# Fitting a helical minibinder to holo-[acyl-carrier-protein] synthase

This site on holo-[acyl-carrier-protein] synthase from Treponema pallidum subsp. pallidum posed a mixed chemical problem. Its largely helical surface set greasy side chains among basic and polar ones, so a binder had to cover the former without leaving the latter short of water or partners. All structures and effects described here were computed, not measured.

Target sequence: MIIGVGIDIVEIERFVSWTHNVRLLRRFFHQEEIVDFFKNHMRAQFLATRFAAKEAFGKALGTGLRNMELRNIRVCQNGWGKPRLEVYGAAQAMLAATGGTHIQVSLTHEREVASAIVIIEGEPL

Starting binder, 66 residues: SNEKNEDGLTKEEVKEKIRIHKRIAKEVHKEPLSTIEKFKKFYRLYKKNGMTEMAELVKEALDEMQ

A model of the two together, with the target as the first chain:
């Protein structure tokens, strides 16, 4: 059963200065996303798509992200495989509170924008 | 103008950091290196260019890999 759906679009330009800003990288990205960022040529669109996915997750929950650490919402993508979201801490607790058990995510970017869609699946409580 | 942002940097200083960052990225990815060797090179280049906070972020990741 679909519990929620969220979509978000962000401008990639917003993230250009983030690529060298340790404070923003640590605040908004999981450690493994930071490792992947360095491996992905430190591109601004990499950060933008992950940020859009975190925002889309907050929208799919219906609560936004106000009481969560965005670094605890991790986009996992191994090789050319389908991206997945993993959640920890307060994000995990919020997911469970909705009855959510599975998270689907799709990411894309086009020149100036990055977007993500998130679908939360499970059994409503 | 010389107005500073939230991190205490002018627009010109931000542009310079981005330029240095892009140059380091090109240099590290120029050759096929292992992940560990890439991170060692990132660490060395960020330190050389006075980007000490970035160097420490890289070292943290490198230490966890080893």
């Amino acid at each position: 059963m679909i519990i929620g759906v969220g979509i978000d679009i962000v401008e990639i330009e917003r993230f250009v200065s983030w690529t060298h800003n340790v404070r923003l990288l640590r605040r908004f990205f999981h450690q493994e996303e930071i490792v992947d960022f360095f491996k992905n040529h430190m591109r601004a669109q990499f950060l933008a798509t992950r940020f859009a996915a975190k925002e889309a997750f907050g929208k799919a929950l219906g609560t936004g992200l106000r009481n969560m650490e965005l670094r605890n919402i991790r986009v996992c993508q191994n090789g050319w495989g389908k991206p997945r979201l993993e959640v920890y801490g307060a994000a995990q607790a919020m997911l469970a509170a909705t009855g959510g058990t599975h998270i689907q995510v799709s990411l894309t970017h086009e020149r100036e924008v990055a977007s993500a869609i998130v679908i939360i699946e499970g059994e409503p409580l | 103008s010389n107005e500073k942002n939230e991190d205490g940097l002018t627009k010109e200083e931000v542009k310079e950091k981005i330029r240095i960052h892009k140059r380091i990225a090109k240099e590290v990815h120029k050759e096929p290196l292992s992940t560990i060797e890439k991170f060692k090179k990132f660490y060395r280049l960020y330190k050389k260019n006075g980007m000490t906070e970035m160097a420490e972020l890289v070292k943290e990741a490198l230490d966890e890999m080893q």

Each candidate was made from the current lead, the best design up to that point, and compared with it.

## F to L at position 39, Y to F at position 46

In the binder's second helix, F39 lay against target V35 and F38, and Y46 against F38. Changing both was predicted to diminish binding sharply, and no reliable pose emerged. Losing an aromatic ring, a hydroxyl or both could have been responsible.

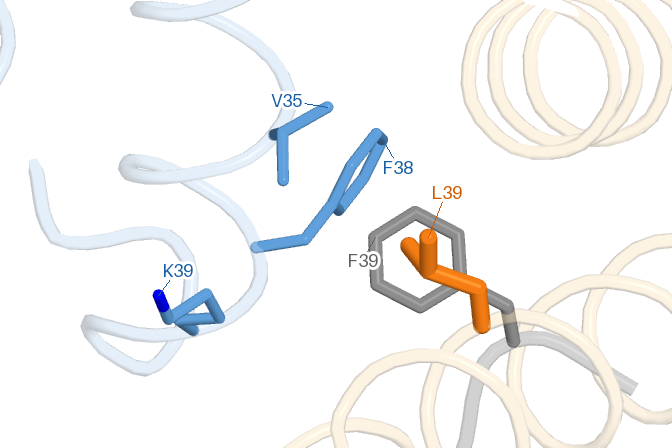
F to L at position 39 beside target V35, F38 and K39, with the old side chain gray, the new one orange and target residues blue. Here and below, any dashes link polar atoms that lie close in one sampled model; the description keeps to bonds found in a majority of the models.

## F to Y at position 42

Binder F42, in the same helix, contacted target F38 and M42. Tyrosine left predicted binding about level. It kept both contacts and hydrogen-bonded to the F38 backbone, perhaps only repaying the cost of taking its hydroxyl out of water.

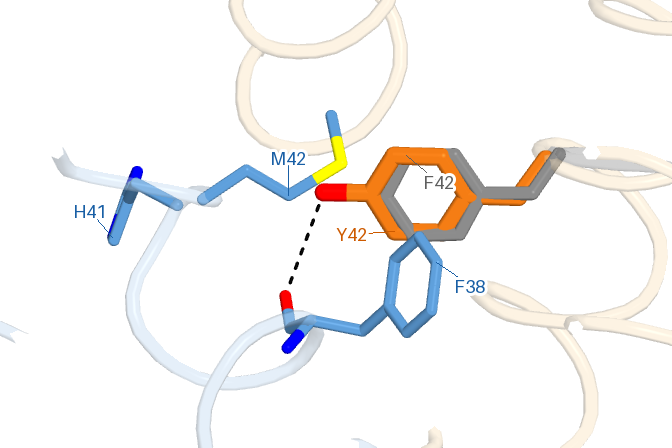
F to Y at position 42 near target F38, H41 and M42.

## E to I at position 60

In the binder's third helix, E60 formed a salt bridge with target R26. With isoleucine, predicted binding fell steeply and the placement became uncertain. The likely trouble was that a hydrocarbon offered the arginine no countercharge.

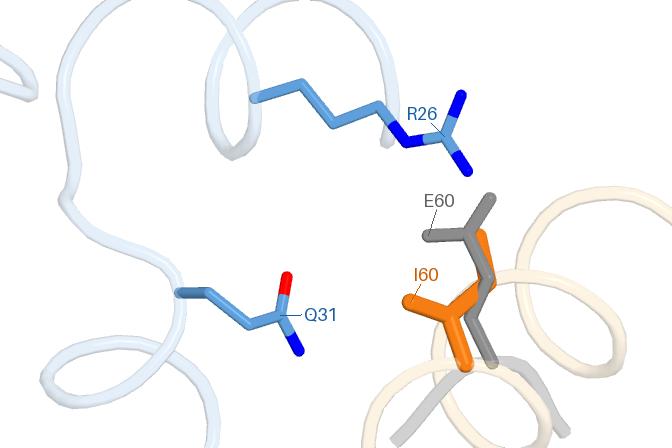
E to I at position 60 near target R26 and Q31.

## M to Y at position 54

Binder M54, also in helix three, nestled among target H20, V22 and F38. Tyrosine was predicted to diminish binding and gave no dependable pose. A rigid ring probably fitted this space less well than flexible methionine.

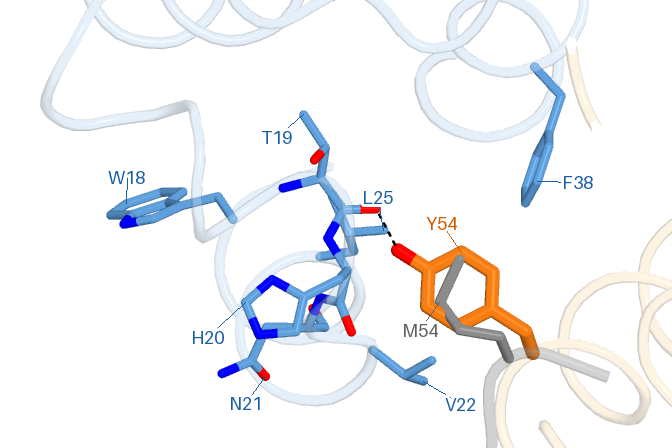
M to Y at position 54 among target H20, V22, F38 and their neighbors.

## D to Q at position 7, T to D at position 35

The binder's loop residue D7 hydrogen-bonded to target N21 and paired with R23, while T35 in helix two touched target K39. The two changes together scarcely moved predicted binding. Q7 kept the hydrogen bond but lost the salt bridge, and D35 gained one with K39, so the effects may have cancelled.

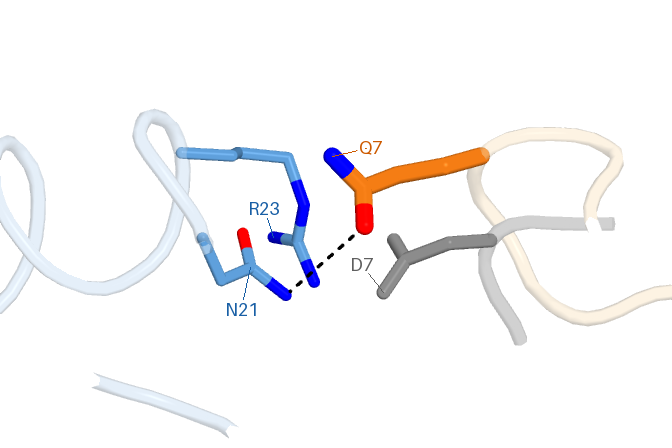
D to Q at position 7 near target N21 and R23.

## F to M at position 39

This time binder F39, over target V35 and F38, was changed alone. The candidate was predicted to diminish binding severely and had no trustworthy pose. Since methionine is also greasy, the ring's broad, rigid shape seemed to matter.

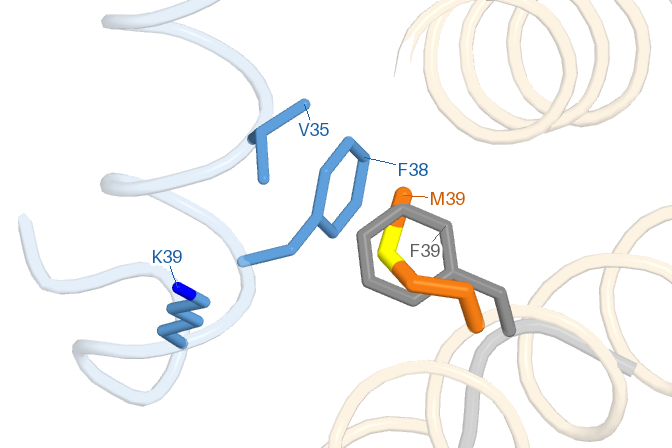
F to M at position 39 beside target V35, F38 and K39.

## K to L at position 38

Binder K38, in helix two, had no consistent target contact. Leucine was predicted to boost binding, and this candidate became the current lead. L38 only grazed target F38, too little to explain the gain; it may have steadied the binder or removed an unhelpful charge near a basic surface.

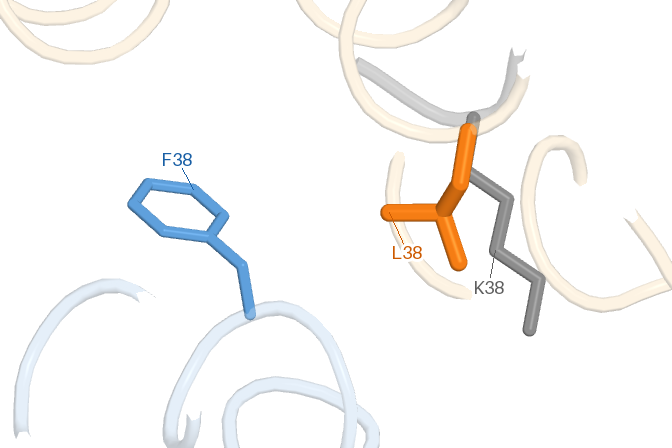
K to L at position 38 near target F38.

## E to W at position 56

Binder E56, in helix three, just brushed target R26. Tryptophan made no real difference to predicted binding. It too hardly reached R26, suggesting that this position lay outside the working interface.

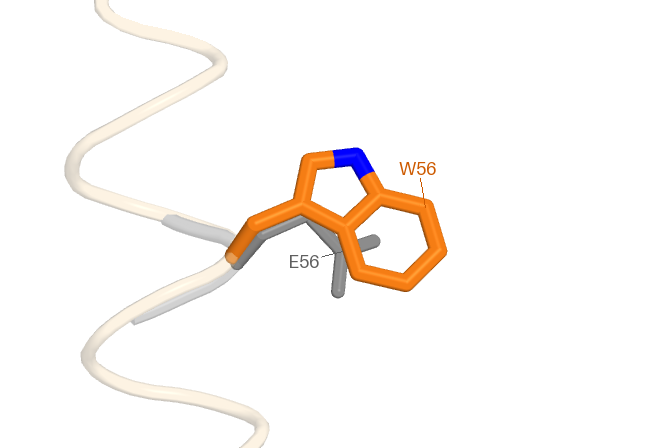
E to W at position 56, with no target residue close enough to draw.

## H to S at position 29, M to R at position 54

Binder H29, in helix one, hydrogen-bonded to the target's F38 backbone and touched K39 and H41; M54 contacted H20, V22 and F38. A large drop in predicted binding followed, with no credible pose. Serine may have lacked the reach, or arginine may have buried a charge, but the two could not be separated.

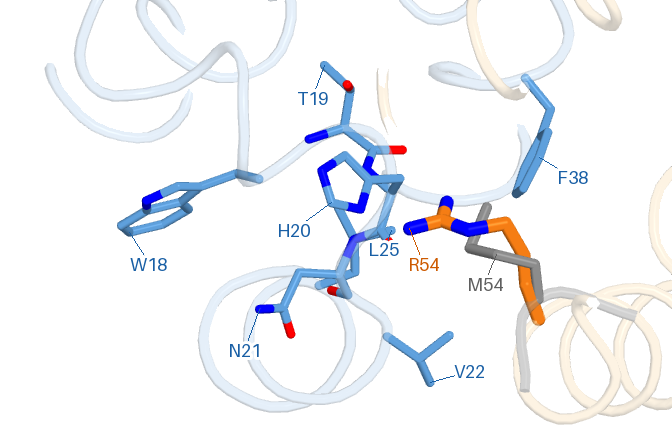
M to R at position 54, laid onto the earlier design's pose, among target H20, V22, F38 and their neighbors.

## L to A at position 57

From helix three, binder L57 touched target V22, R26, I34 and F38. Alanine was predicted to diminish binding greatly, leaving the pose unresolved. A lone methyl presumably left a hollow in the hydrophobic center.

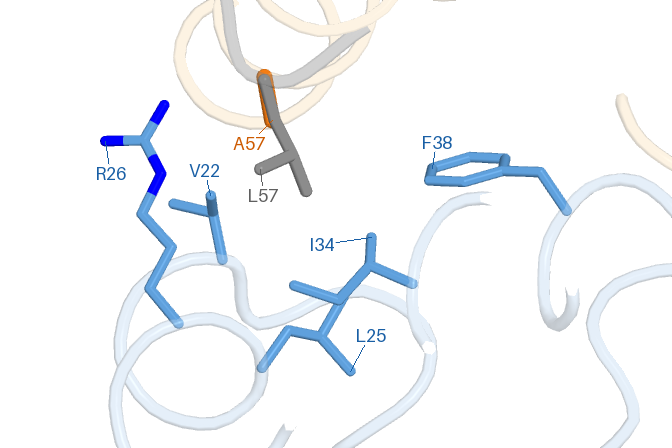
L to A at position 57 among target V22, L25, R26, I34 and F38.

## E to D at position 60

Binder E60, the partner of target R26, was shortened by one carbon. Predicted binding held steady. Aspartate kept the salt bridge, suggesting that charge mattered more than length.

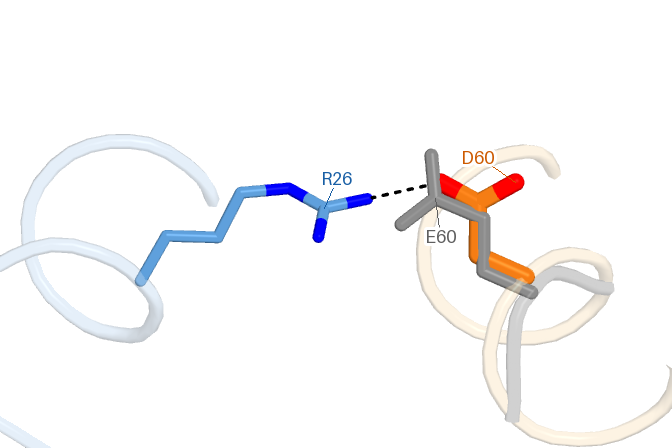
E to D at position 60 beside target R26.

## F to D at position 39, E to D at position 53

Binder F39 covered target V35 and F38, and E53 in helix three touched V22. This pair was predicted to diminish binding drastically, and no convincing pose was found. A carboxylate in place of the ring was the likelier culprit, given the earlier sensitivity of position 39.

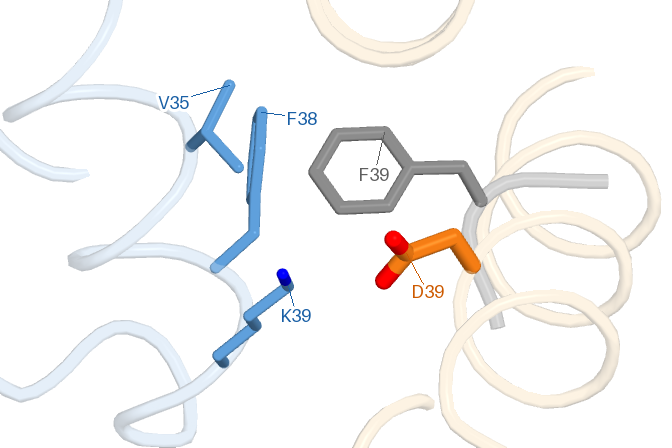
F to D at position 39 beside target V35, F38 and K39.

## E to P at position 60

Here proline replaced binder E60, the acid facing target R26. Predicted binding declined. P60 made no lasting contact, and binder H29 and M65 slipped off target K39 and V35, respectively. Charge loss again fitted, although the contacts did not explain why helix-disrupting proline cost less than isoleucine.

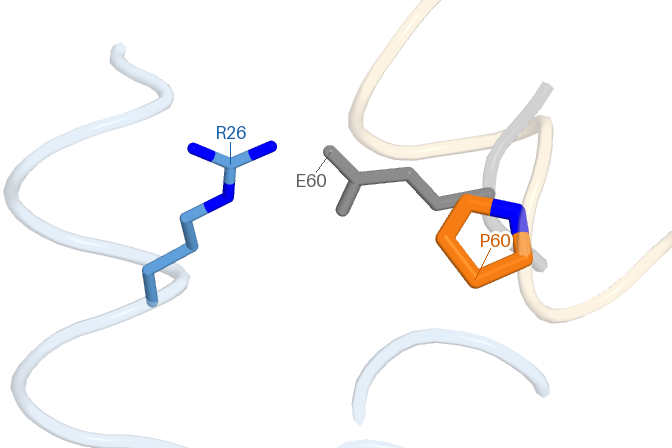
E to P at position 60 near target R26.

## A to L at position 61

Binder A61, in helix three, only skimmed target Q31 and V35. Leucine was predicted to boost binding strongly, making this candidate the current lead. L61 settled against Q31, V35 and F38, and binder E64 gained a hydrogen bond to Q31, though L57 lost touch with R26 and I34. The larger side chain probably filled space that alanine had left empty.

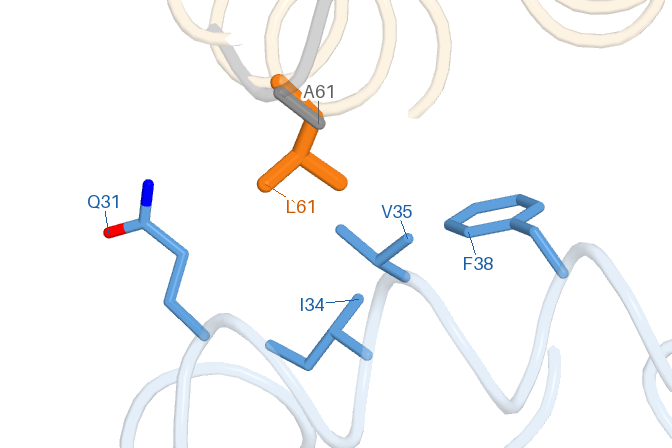
A to L at position 61 among target Q31, I34, V35 and F38.

## A to Y at position 25

In the current lead, A25 of helix one made only glancing contact with target H41 and M42. With tyrosine, predicted binding stayed much the same. Y25 lay against both, hydrogen-bonding to H41 and to the backbones of K39 and H41. However, binder H29 lost its bond to the F38 backbone and other contacts shifted, so gains may have been offset by losses.

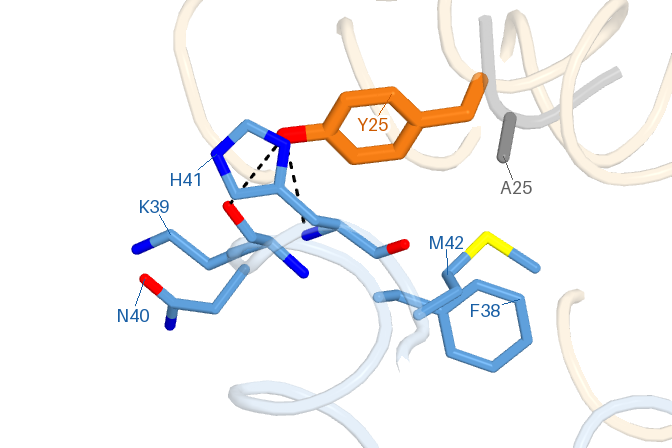
A to Y at position 25 near target F38, K39, H41 and M42.

## E to D at position 53

Binder E53, against target V22, was now changed alone. The effect on predicted binding was negligible, and D53 still touched V22. Though tested in a later lead, this pointed further to position 39 as the cause of the earlier pair's decline.

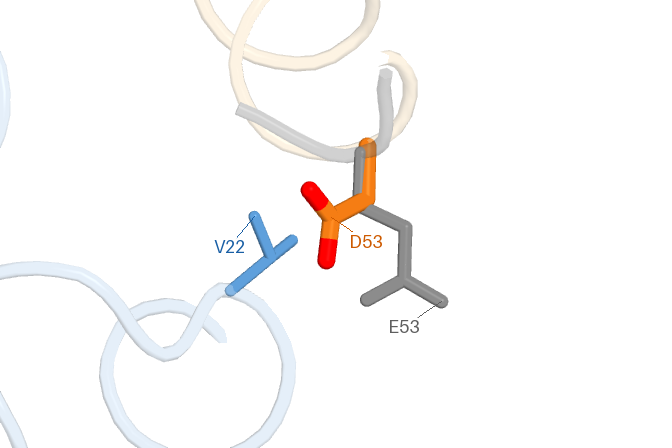
E to D at position 53 beside target V22.

## H to N at position 21, E to K at position 64

Binder H21, in helix one, rested on target T19, H20 and M42, while E64 in helix three hydrogen-bonded to Q31. Together the changes were predicted to boost binding, and the candidate became the current lead. Binder N21 hydrogen-bonded to both the side chain and backbone of T19 and still touched H20. K64 kept the Q31 bond and also lay against that residue. Better polar pairing or removal of an acid near target E32 may have helped, but neither change was tested alone.

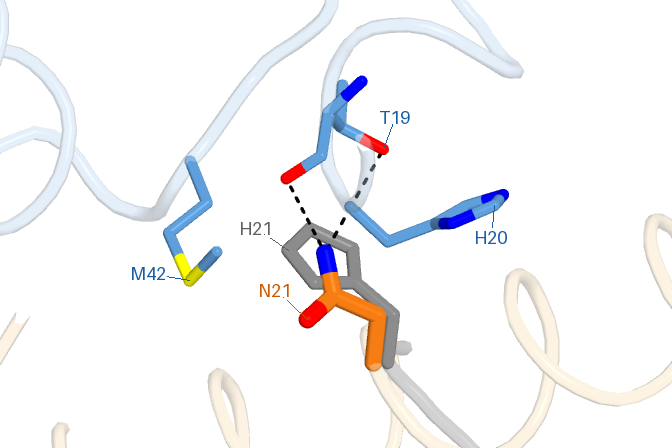
H to N at position 21 near target T19, H20 and M42.

## What the predictions favor at this site

That last candidate was the best overall, carrying N21, L38, L61 and K64. It had a confidently modelled interface and far better predicted binding than the start.

Final binder: SNEKNEDGLTKEEVKEKIRINKRIAKEVHKEPLSTIELFKKFYRLYKKNGMTEMAELVKELLDKMQ

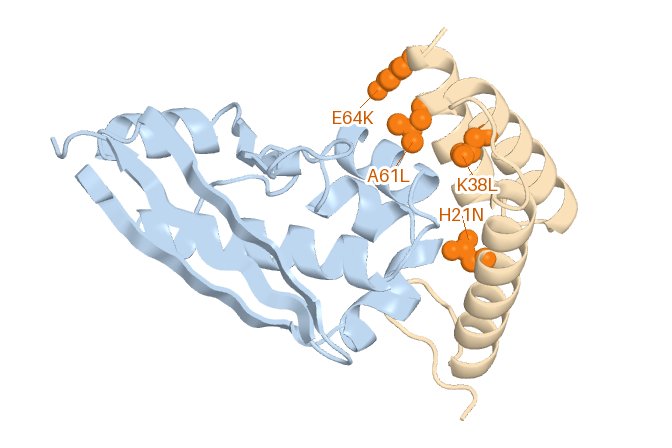
The final complex, with the target pale blue, the binder pale orange and side chains that differ from the start as orange spheres.

The predictions favor a close-fitting hydrophobic shell around target F38, extending over V22, I34 and V35. On the binder, that means phenylalanine at position 39, flexible methionine at 54, leucine at 57 and 61, and either phenylalanine or tyrosine at 42. Binder Y46 and V58 also lined this shell, though neither was varied alone.

Around the rim, they favor an acid at binder position 60 for target R26. Asparagine at 21 for target T19 and lysine at 64 for Q31 were supported only as a pair, while leucine at 38 helped for unclear reasons.

They argue against losing the ring at binder position 39, shrinking 57, putting a bulky ring at 54 or removing the charge at 60. Extra bulk or hydrogen bonds at positions 25, 42 and 56 brought no clear predicted benefit; the largest gain came from filling space beside the hydrophobic center.